Redesigning a minibinder against a DUF2213 domain-containing protein

The binder covers a patch of exposed beta strands on the DUF2213 domain-containing protein from Phascolarctobacterium succinatutens, along with neighbouring helices and loops. The surface mixes leucines and aromatic residues with several acidic side chains.

The target sequence is: MSKAYFGSRISDHILKTPEGFLICKDVPIARTGTQQYRGCEFGGPVADGIYNVQRPEAEVFDRAAVASFEGKPVCDEHPDEDVTPDNYGRYMKGVCRDVRRGDGDLSNCLVADLVIYDADLINKIEAGKREISCGYDCLWNPTSDSSYDQLEIRGNHVAVVDRGRAGHKVAIRDTADDKKD

The starting minibinder, 94 residues long, is: MRVELLDARDRVVRRIRNLGAQVSAPRRPELTALRVMGARFELQPGRPLRAARPVRVAGRRLRAEVIEYRGRLFARLKAPNGSNVDPLPPSAAR

This is the structural model for those sequences.
Amino acid sequence: MSKAYFGSRISDHILKTPEGFLICKDVPIARTGTQQYRGCEFGGPVADGIYNVQRPEAEVFDRAAVASFEGKPVCDEHPDEDVTPDNYGRYMKGVCRDVRRGDGDLSNCLVADLVIYDADLINKIEAGKREISCGYDCLWNPTSDSSYDQLEIRGNHVAVVDRGRAGHKVAIRDTADDKKD
Amino acid sequence: MRVELLDARDRVVRRIRNLGAQVSAPRRPELTALRVMGARFELQPGRPLRAARPVRVAGRRLRAEVIEYRGRLFARLKAPNGSNVDPLPPSAAR
Repeated sequence: MSKAYFGSRISDHILKTPEGFLICKDVPIARTGTQQYRGCEFGGPVADGIYNVQRPEAEVFDRAAVASFEGKPVCDEHPDEDVTPDNYGRYMKGVCRDVRRGDGDLSNCLVADLVIYDADLINKIEAGKREISCGYDCLWNPTSDSSYDQLEIRGNHVAVVDRGRAGHKVAIRDTADDKKD
Repeated sequence: MRVELLDARDRVVRRIRNLGAQVSAPRRPELTALRVMGARFELQPGRPLRAARPVRVAGRRLRAEVIEYRGRLFARLKAPNGSNVDPLPPSAAR
């Protein structure tokens, strides 16, 4: 069911409230599949080794994992610490809501609405800073000498980043031209 | 990190020494306990383990955490407040 919004529609996926907050609709925030990590990023056995890390469909769409992202802070870049009740005010620029599995060509993604409060981040998003990278805890299960699965995923925050590991399709969308490319 | 898997007679049936963020192993039926950096964790039938114990690692006060998930045991090191520990992964999946 469509939501009613007070404010102006800036694009197919972005609304602005009367006081100027952004509502970024139907944002892919994470995807399943394989991504590369260096060992130093997660404490793998070889610090500069390259590892193929699977984010399995069963783990990404597990009901508890999906629920764990609901209401989590949106941040401008990843904080250098876990976001907690003691520090959230330093990092929180918005909120993630309505987390669910995507449909159609987004069926391998988690999708959410992002409400952005912070003026500086709003300006950055409007200027093109749109990629998303989630911060989360997980269990790292080795599957070979050079591969891991991420299990028991629990969301900590949703970061707006210049370049995310999940690729440019995991990003705030402001036009319909993503459907072609 | 150092992990020992123990049977019912307190024999070490497997030792794992790993510089990585986490150590994992299947929960085999013969196992009754494990030690992580010296801290002992008991395995109980029908009750998945999820526990943490204080340990010292290179003079740092840390917590050893053991989690049983889908038939596997995962051991990892955490800060006293439960946060992940650098250079072991922070909230590491970015």

All structures and outcomes here come from computed models of the complex, with nothing measured. Each round makes its replacements in the binder that is the running best, beginning with the starting design.

In round 1, the binder bearing Y to M at position 69 and F to L at position 74 is predicted to engage the target far less tightly than the running best does. The original rings sit on adjacent strands and both rest against target L139, while binder Y69 also hydrogen bonds to target E59. The variant cannot be placed reliably, but losing both rings and the hydroxyl is a plausible cause.

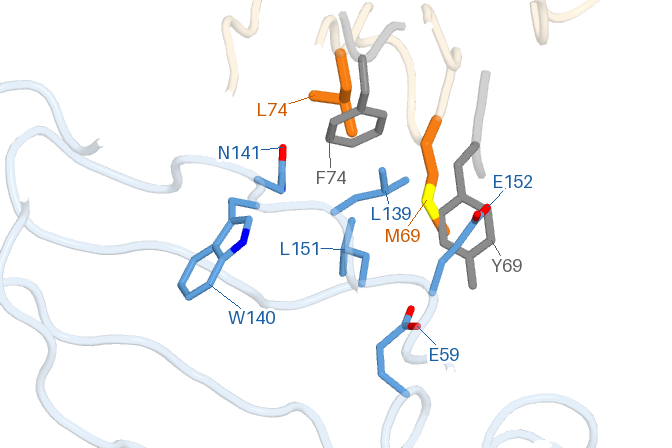
Y to M at position 69 and F to L at position 74, with old side chains gray, new ones orange, and target residues including E59 and L139 blue. In every panel, a dashed line is a polar contact in that particular model; a bond that most other predictions lack is treated as absent in the text.

If round 2 gives the binder F to L at position 74 and N to F at position 84, it is expected to bind the target worse. Binder F74 originally lies against target L139 and N141, and binder N84, in a loop, hydrogen bonds to target D137. A phenylalanine side chain cannot make that bond, though without a trustworthy model of the complex the cause stays open.

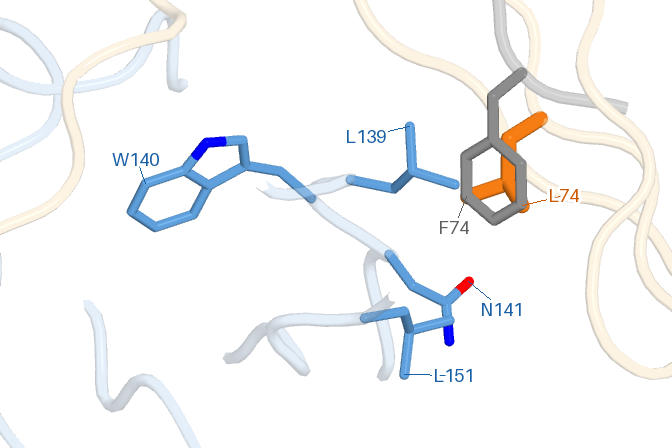
F to L at position 74, beside target L139, W140, N141 and L151.

In round 3's variant, with F to A at position 74 and A to M at position 92, the binder's predicted hold on the target is much weaker. Binder A92 only grazes the target from a loop, so removing the ring that covers target L139 seems the likelier cause. No dependable binding arrangement emerges to show what the methionine does.

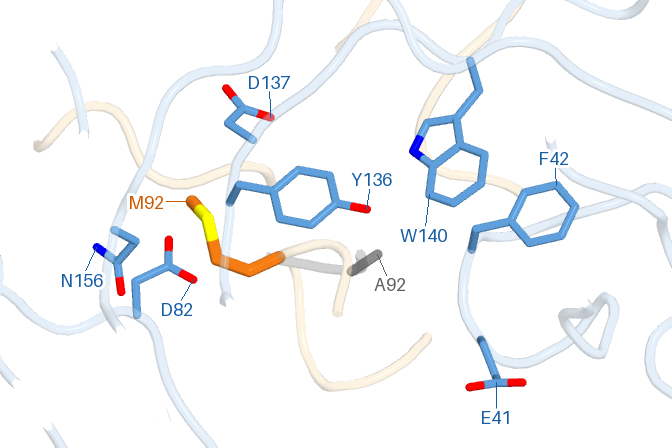
A to M at position 92, with target residues including Y136 and W140.

The thing to know about round 4, Y to F at position 69 with F to L at position 74, is that it greatly weakens the modelled interaction. Phenylalanine keeps a ring at 69 but lacks the hydroxyl that bonds to target E59. The binder's placement is again uncertain, and a ring there evidently does not rescue a design with leucine at 74.

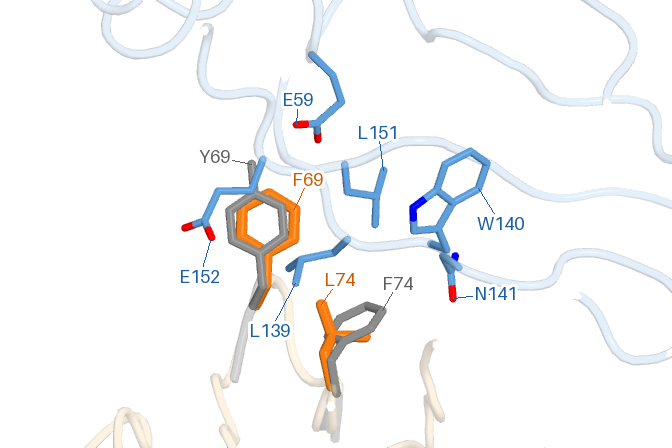
Y to F at position 69 and F to L at position 74, overlaid on the earlier pose near target E59 and L139.

Round 5's binder, bearing F to Y at position 74 and S to P at position 91, is expected to engage the target less tightly than the running best. The tyrosine still meets target L139 but no longer packs against target N141, which also loses its hydrogen bond from binder R72. In the loop, proline gives up both of serine's bonds to target D82, as fits a residue with neither a hydroxyl nor a backbone NH. Either loss could matter.

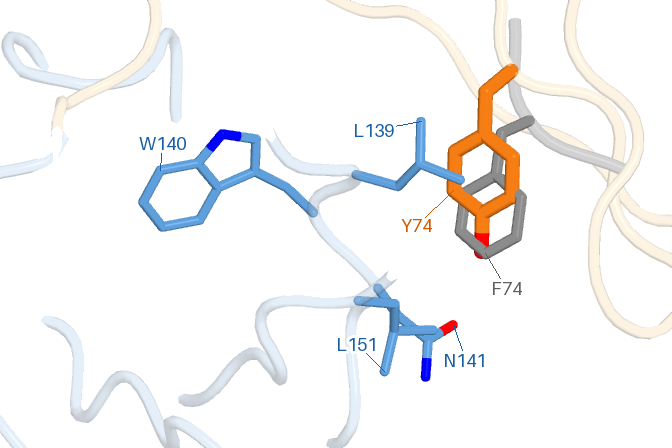
F to Y at position 74, beside target L139, W140, N141 and L151.

If the binder is given N to Q at position 84, as in round 6, it is predicted to bind about the same. The longer amide drops the hydrogen bond to target D137 and just brushes target F42. That bond looks dispensable, perhaps because binder R76 and K78 already form salt bridges with the same aspartate.

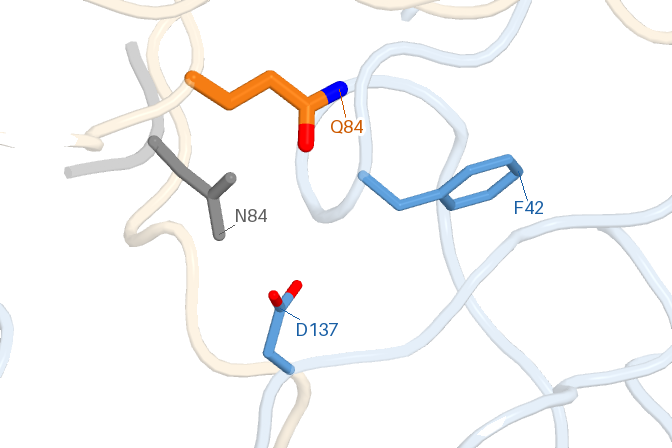
N to Q at position 84, with target F42 and D137.

In round 7's variant, with A to S at position 92 and A to E at position 93, the computed hold is essentially unchanged. Binder A93 originally leans on target Y136, whereas neither new residue keeps a consistent contact, and the backbone bond from binder R94 to target R165 disappears. These tail contacts appear to contribute little.

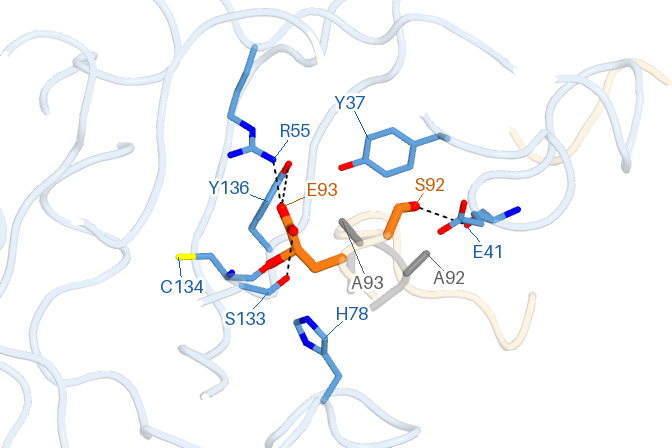
A to S at position 92 and A to E at position 93 near target Y37 and Y136, with the old binder overlaid on the new pose.

Round 8, A to N at position 21, leaves the predicted interaction more or less alone. The loop alanine skims target G43, and the asparagine finds no lasting partner. Elsewhere, binder R76, A93 and R94 gain contacts with target L139, W140 and Y37 respectively, while binder N84 loses its bond to target D137. The starting design remains the running best.

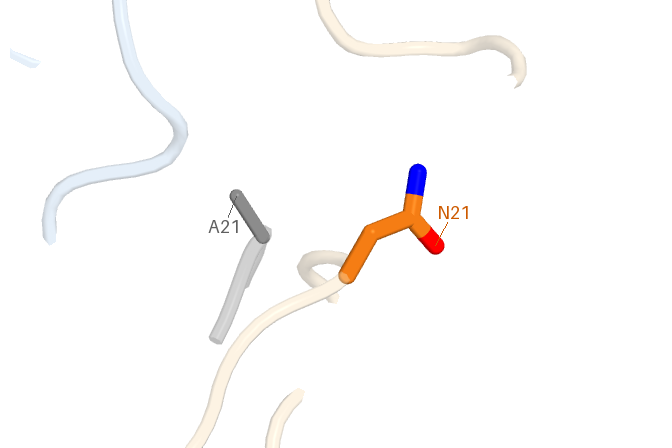
A to N at position 21, with the old binder overlaid on the new pose and no target residue near enough to draw.

In round 9, the binder bearing R to L at position 50 and P to L at position 89 is predicted to engage less tightly than the running best. Binder R50 reaches from a strand to form a salt bridge with target E152, which an uncharged leucine cannot replace. At 89, proline's packing against target F42 dwindles to a light touch. New packing between binder P90 and target E41 apparently does not compensate.

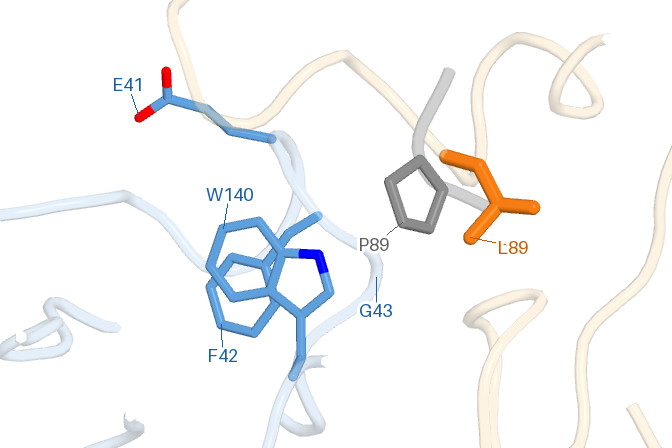
P to L at position 89, beside target E41, F42, G43 and W140.

If round 10 gives the binder D to E at position 86, it is expected to bind the target better. Glutamate keeps the charge and adds a methylene, but neither version of this loop residue holds a stable target contact, and binder N84 loses its bond to target D137. The contacts do not explain the gain. This variant becomes the running best.

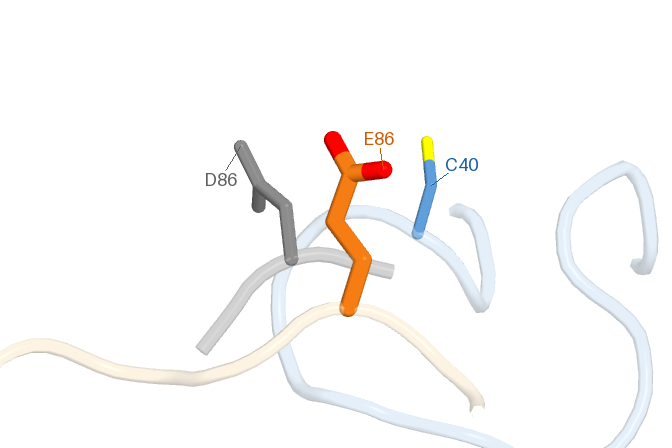
D to E at position 86 near target C40, with the old binder overlaid on the new pose.

In round 11's variant, with R to S at position 50 and K to F at position 78, the modelled hold is far weaker. The two original strand residues form salt bridges with target E152 and D137 respectively. The variant has no reliable docked position, but stripping two positive charges from a face that meets acidic residues is a reasonable explanation.

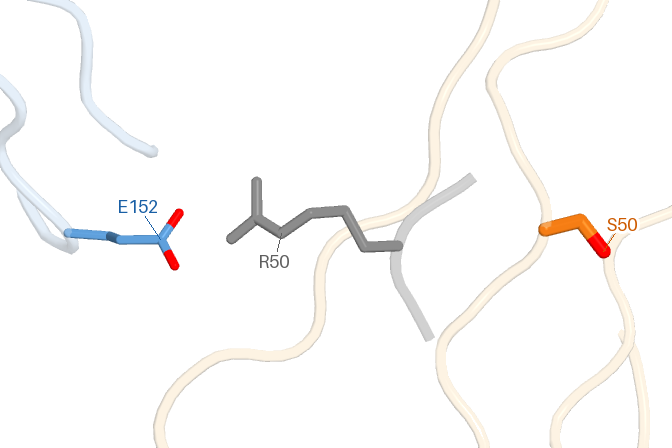
R to S at position 50, overlaid on the earlier pose beside target E152.

The thing to know about round 12, R to Y at position 50, is that it weakens the predicted interaction. Tyrosine scarcely reaches target E152, where arginine makes a salt bridge. Because this replacement comes alone, it is the cleanest evidence that the charge pair matters, and it agrees with the leucine and serine variants.

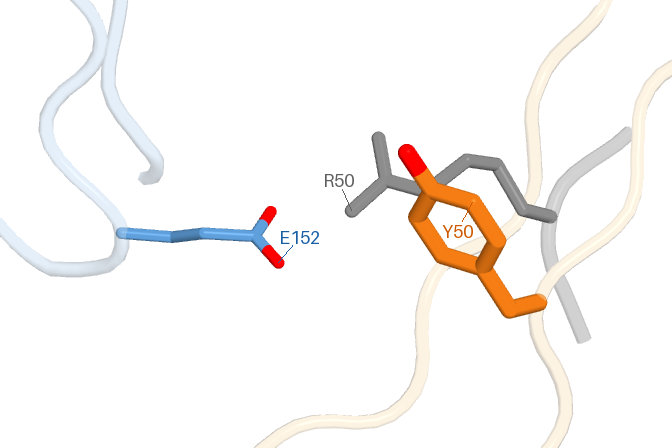
R to Y at position 50, beside target E152.

Round 13's binder, bearing L to T at position 19 and G to A at position 20, is predicted to engage the target far more tightly than the running best. Where leucine has no regular partner, threonine hydrogen bonds to the backbone of target P45. Where glycine only skirts target G43 and G44, alanine packs against that same proline. The binder also shifts, bringing its Q22 and N84 against target F42 and bonding its V85 backbone to that of target G43. A small hydrogen bond donor and a methyl group seem to suit this exposed target loop, though their contributions cannot be separated. Both are carried forward.

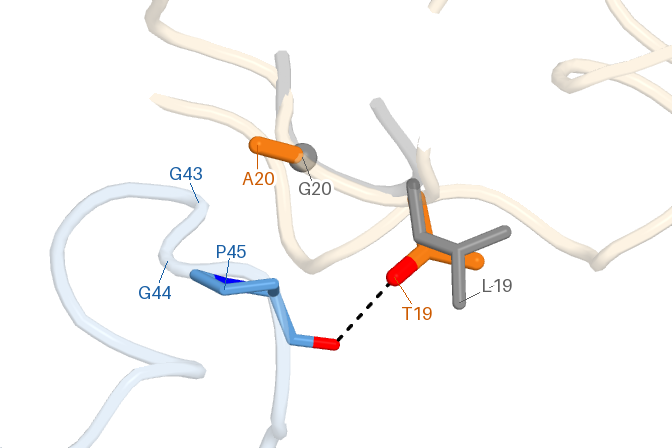
L to T at position 19 and G to A at position 20, with target G43, G44 and P45.

Given A to T at position 21 and Q to P at position 44 in round 14, the binder is predicted to bind the target better. Position 21 keeps its backbone hydrogen bond with target G43 but stops packing there, and loop position 44 has no persistent contact before or after. Binder V85 loses its bond to target G43, and binder P87 its packing against target G39. Threonine and proline might stiffen their loops, but the contacts offer no explanation. Both replacements join the running best.

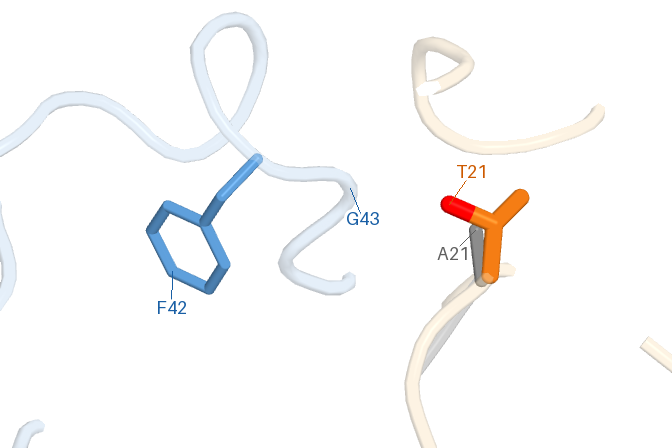
A to T at position 21, beside target F42 and G43.

In round 15's variant, with Q to F at position 22 and R to H at position 70, the computed hold is much weaker. On its strand, phenylalanine keeps glutamine's packing against target F42 and W140 and adds target Y148, but loses a hydrogen bond to the target F42 backbone. In the loop, the shorter, mostly neutral histidine forfeits arginine's salt bridges to target E59 and D62. The binder shifts, and its N84 leaves target E41 and F42 for target D82. The lost polar links probably outweigh the new contacts.

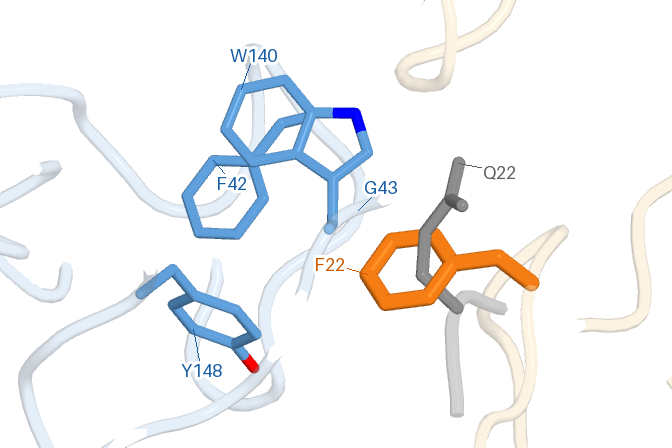
Q to F at position 22, among target F42, G43, W140 and Y148.

Round 16, F to Q at position 74 with E to L at position 86, is expected to weaken the interaction greatly. In the running best, binder F74 spans target L139, N141 and L151, whereas glutamine retains only the first. Leucine packs against target C40, which glutamate merely brushes. The lost ring is a natural suspect, but round 10 shows that position 86 can matter too.

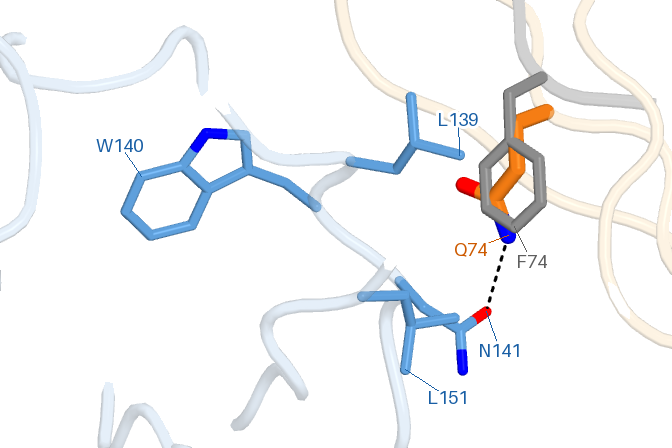
F to Q at position 74, beside target L139, W140, N141 and L151.

In round 17, the binder bearing R to Q at position 72 and V to S at position 85 is predicted to engage far less tightly than the running best. The strand arginine's hydrogen bond to target N141 goes, as does the loop valine's light contact with target F42 and G43. The binder moves, so that its A93 gains contacts with target Y136 and W140 while its A20 and Q22 release target P45 and F42. One or both original residues may help keep the binder aligned.

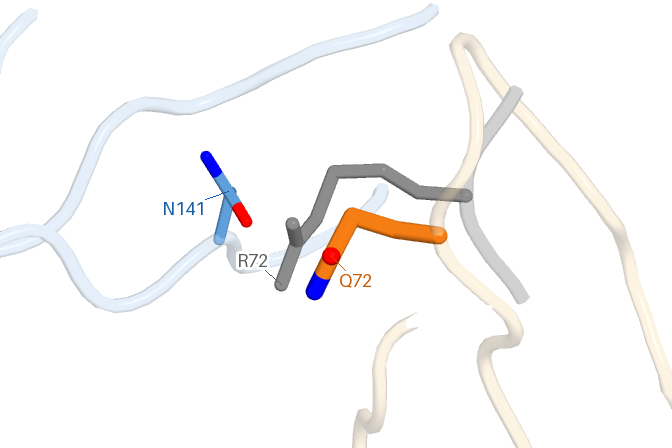
R to Q at position 72, beside target N141.

If round 18 gives the binder A to L at position 20 and F to Y at position 74, it is expected to bind much worse. Leucine still rests on target P45, but binder T19 and T21 lose their hydrogen bonds to the target backbone, suggesting that extra bulk pushes the loops apart. Tyrosine keeps target L139 but gives up target N141 and L151, echoing round 5, so either replacement could be responsible.

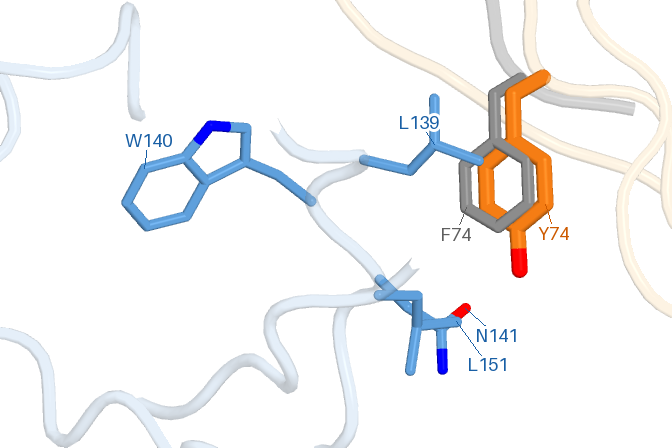
F to Y at position 74, with target L139, W140, N141 and L151.

The best design overall comes from round 14 and is predicted to bind far better than the start, with a confidently modelled interface. It carries L to T at position 19, G to A at position 20, A to T at position 21, Q to P at position 44 and D to E at position 86.

Its sequence is: MRVELLDARDRVVRRIRNTATQVSAPRRPELTALRVMGARFELPPGRPLRAARPVRVAGRRLRAEVIEYRGRLFARLKAPNGSNVEPLPPSAAR

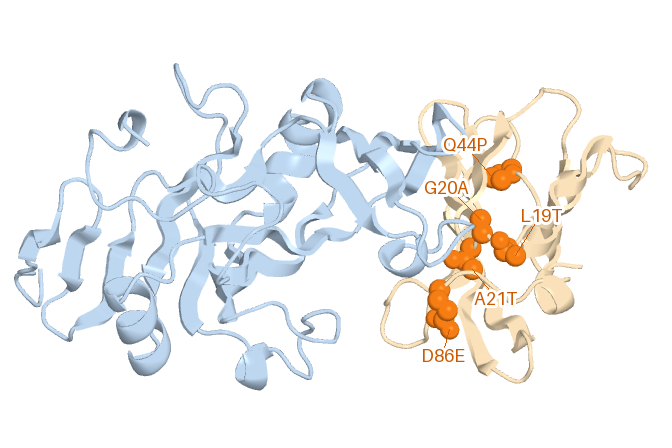
The whole final complex, with the target pale blue, the binder pale orange, and side chains that differ from the start as orange spheres.

For this target, the predictions favor a hydrophobic centre of binder I67, Y69 and F74 over the patch formed by target L139 and L151, with the tyrosine hydroxyl reaching target E59. Every variant that replaces binder F74 fares worse, although each also carries a second replacement. Around that centre, the models favor long, positive side chains: binder R50 for target E152, binder R70 for target E59 and D62, binder R76 and K78 for target D137, and binder R72 to hydrogen bond with target N141.

Along target F42 to P45, the predictions favor backbone hydrogen bonds and close packing, supplied by a small hydroxyl-bearing residue at binder position 19, alanine at 20, the backbone of 21 and glutamine at 22. They also prefer glutamate at 86, and threonine at 21 paired with proline at 44, for reasons the contacts leave unclear. The binder's tail tolerates polar residues at 92 and 93. What the predictions argue against is removing the positive charges, altering the central rings, or accepting extra bulk at the cost of hydrogen bonds to the target's backbone.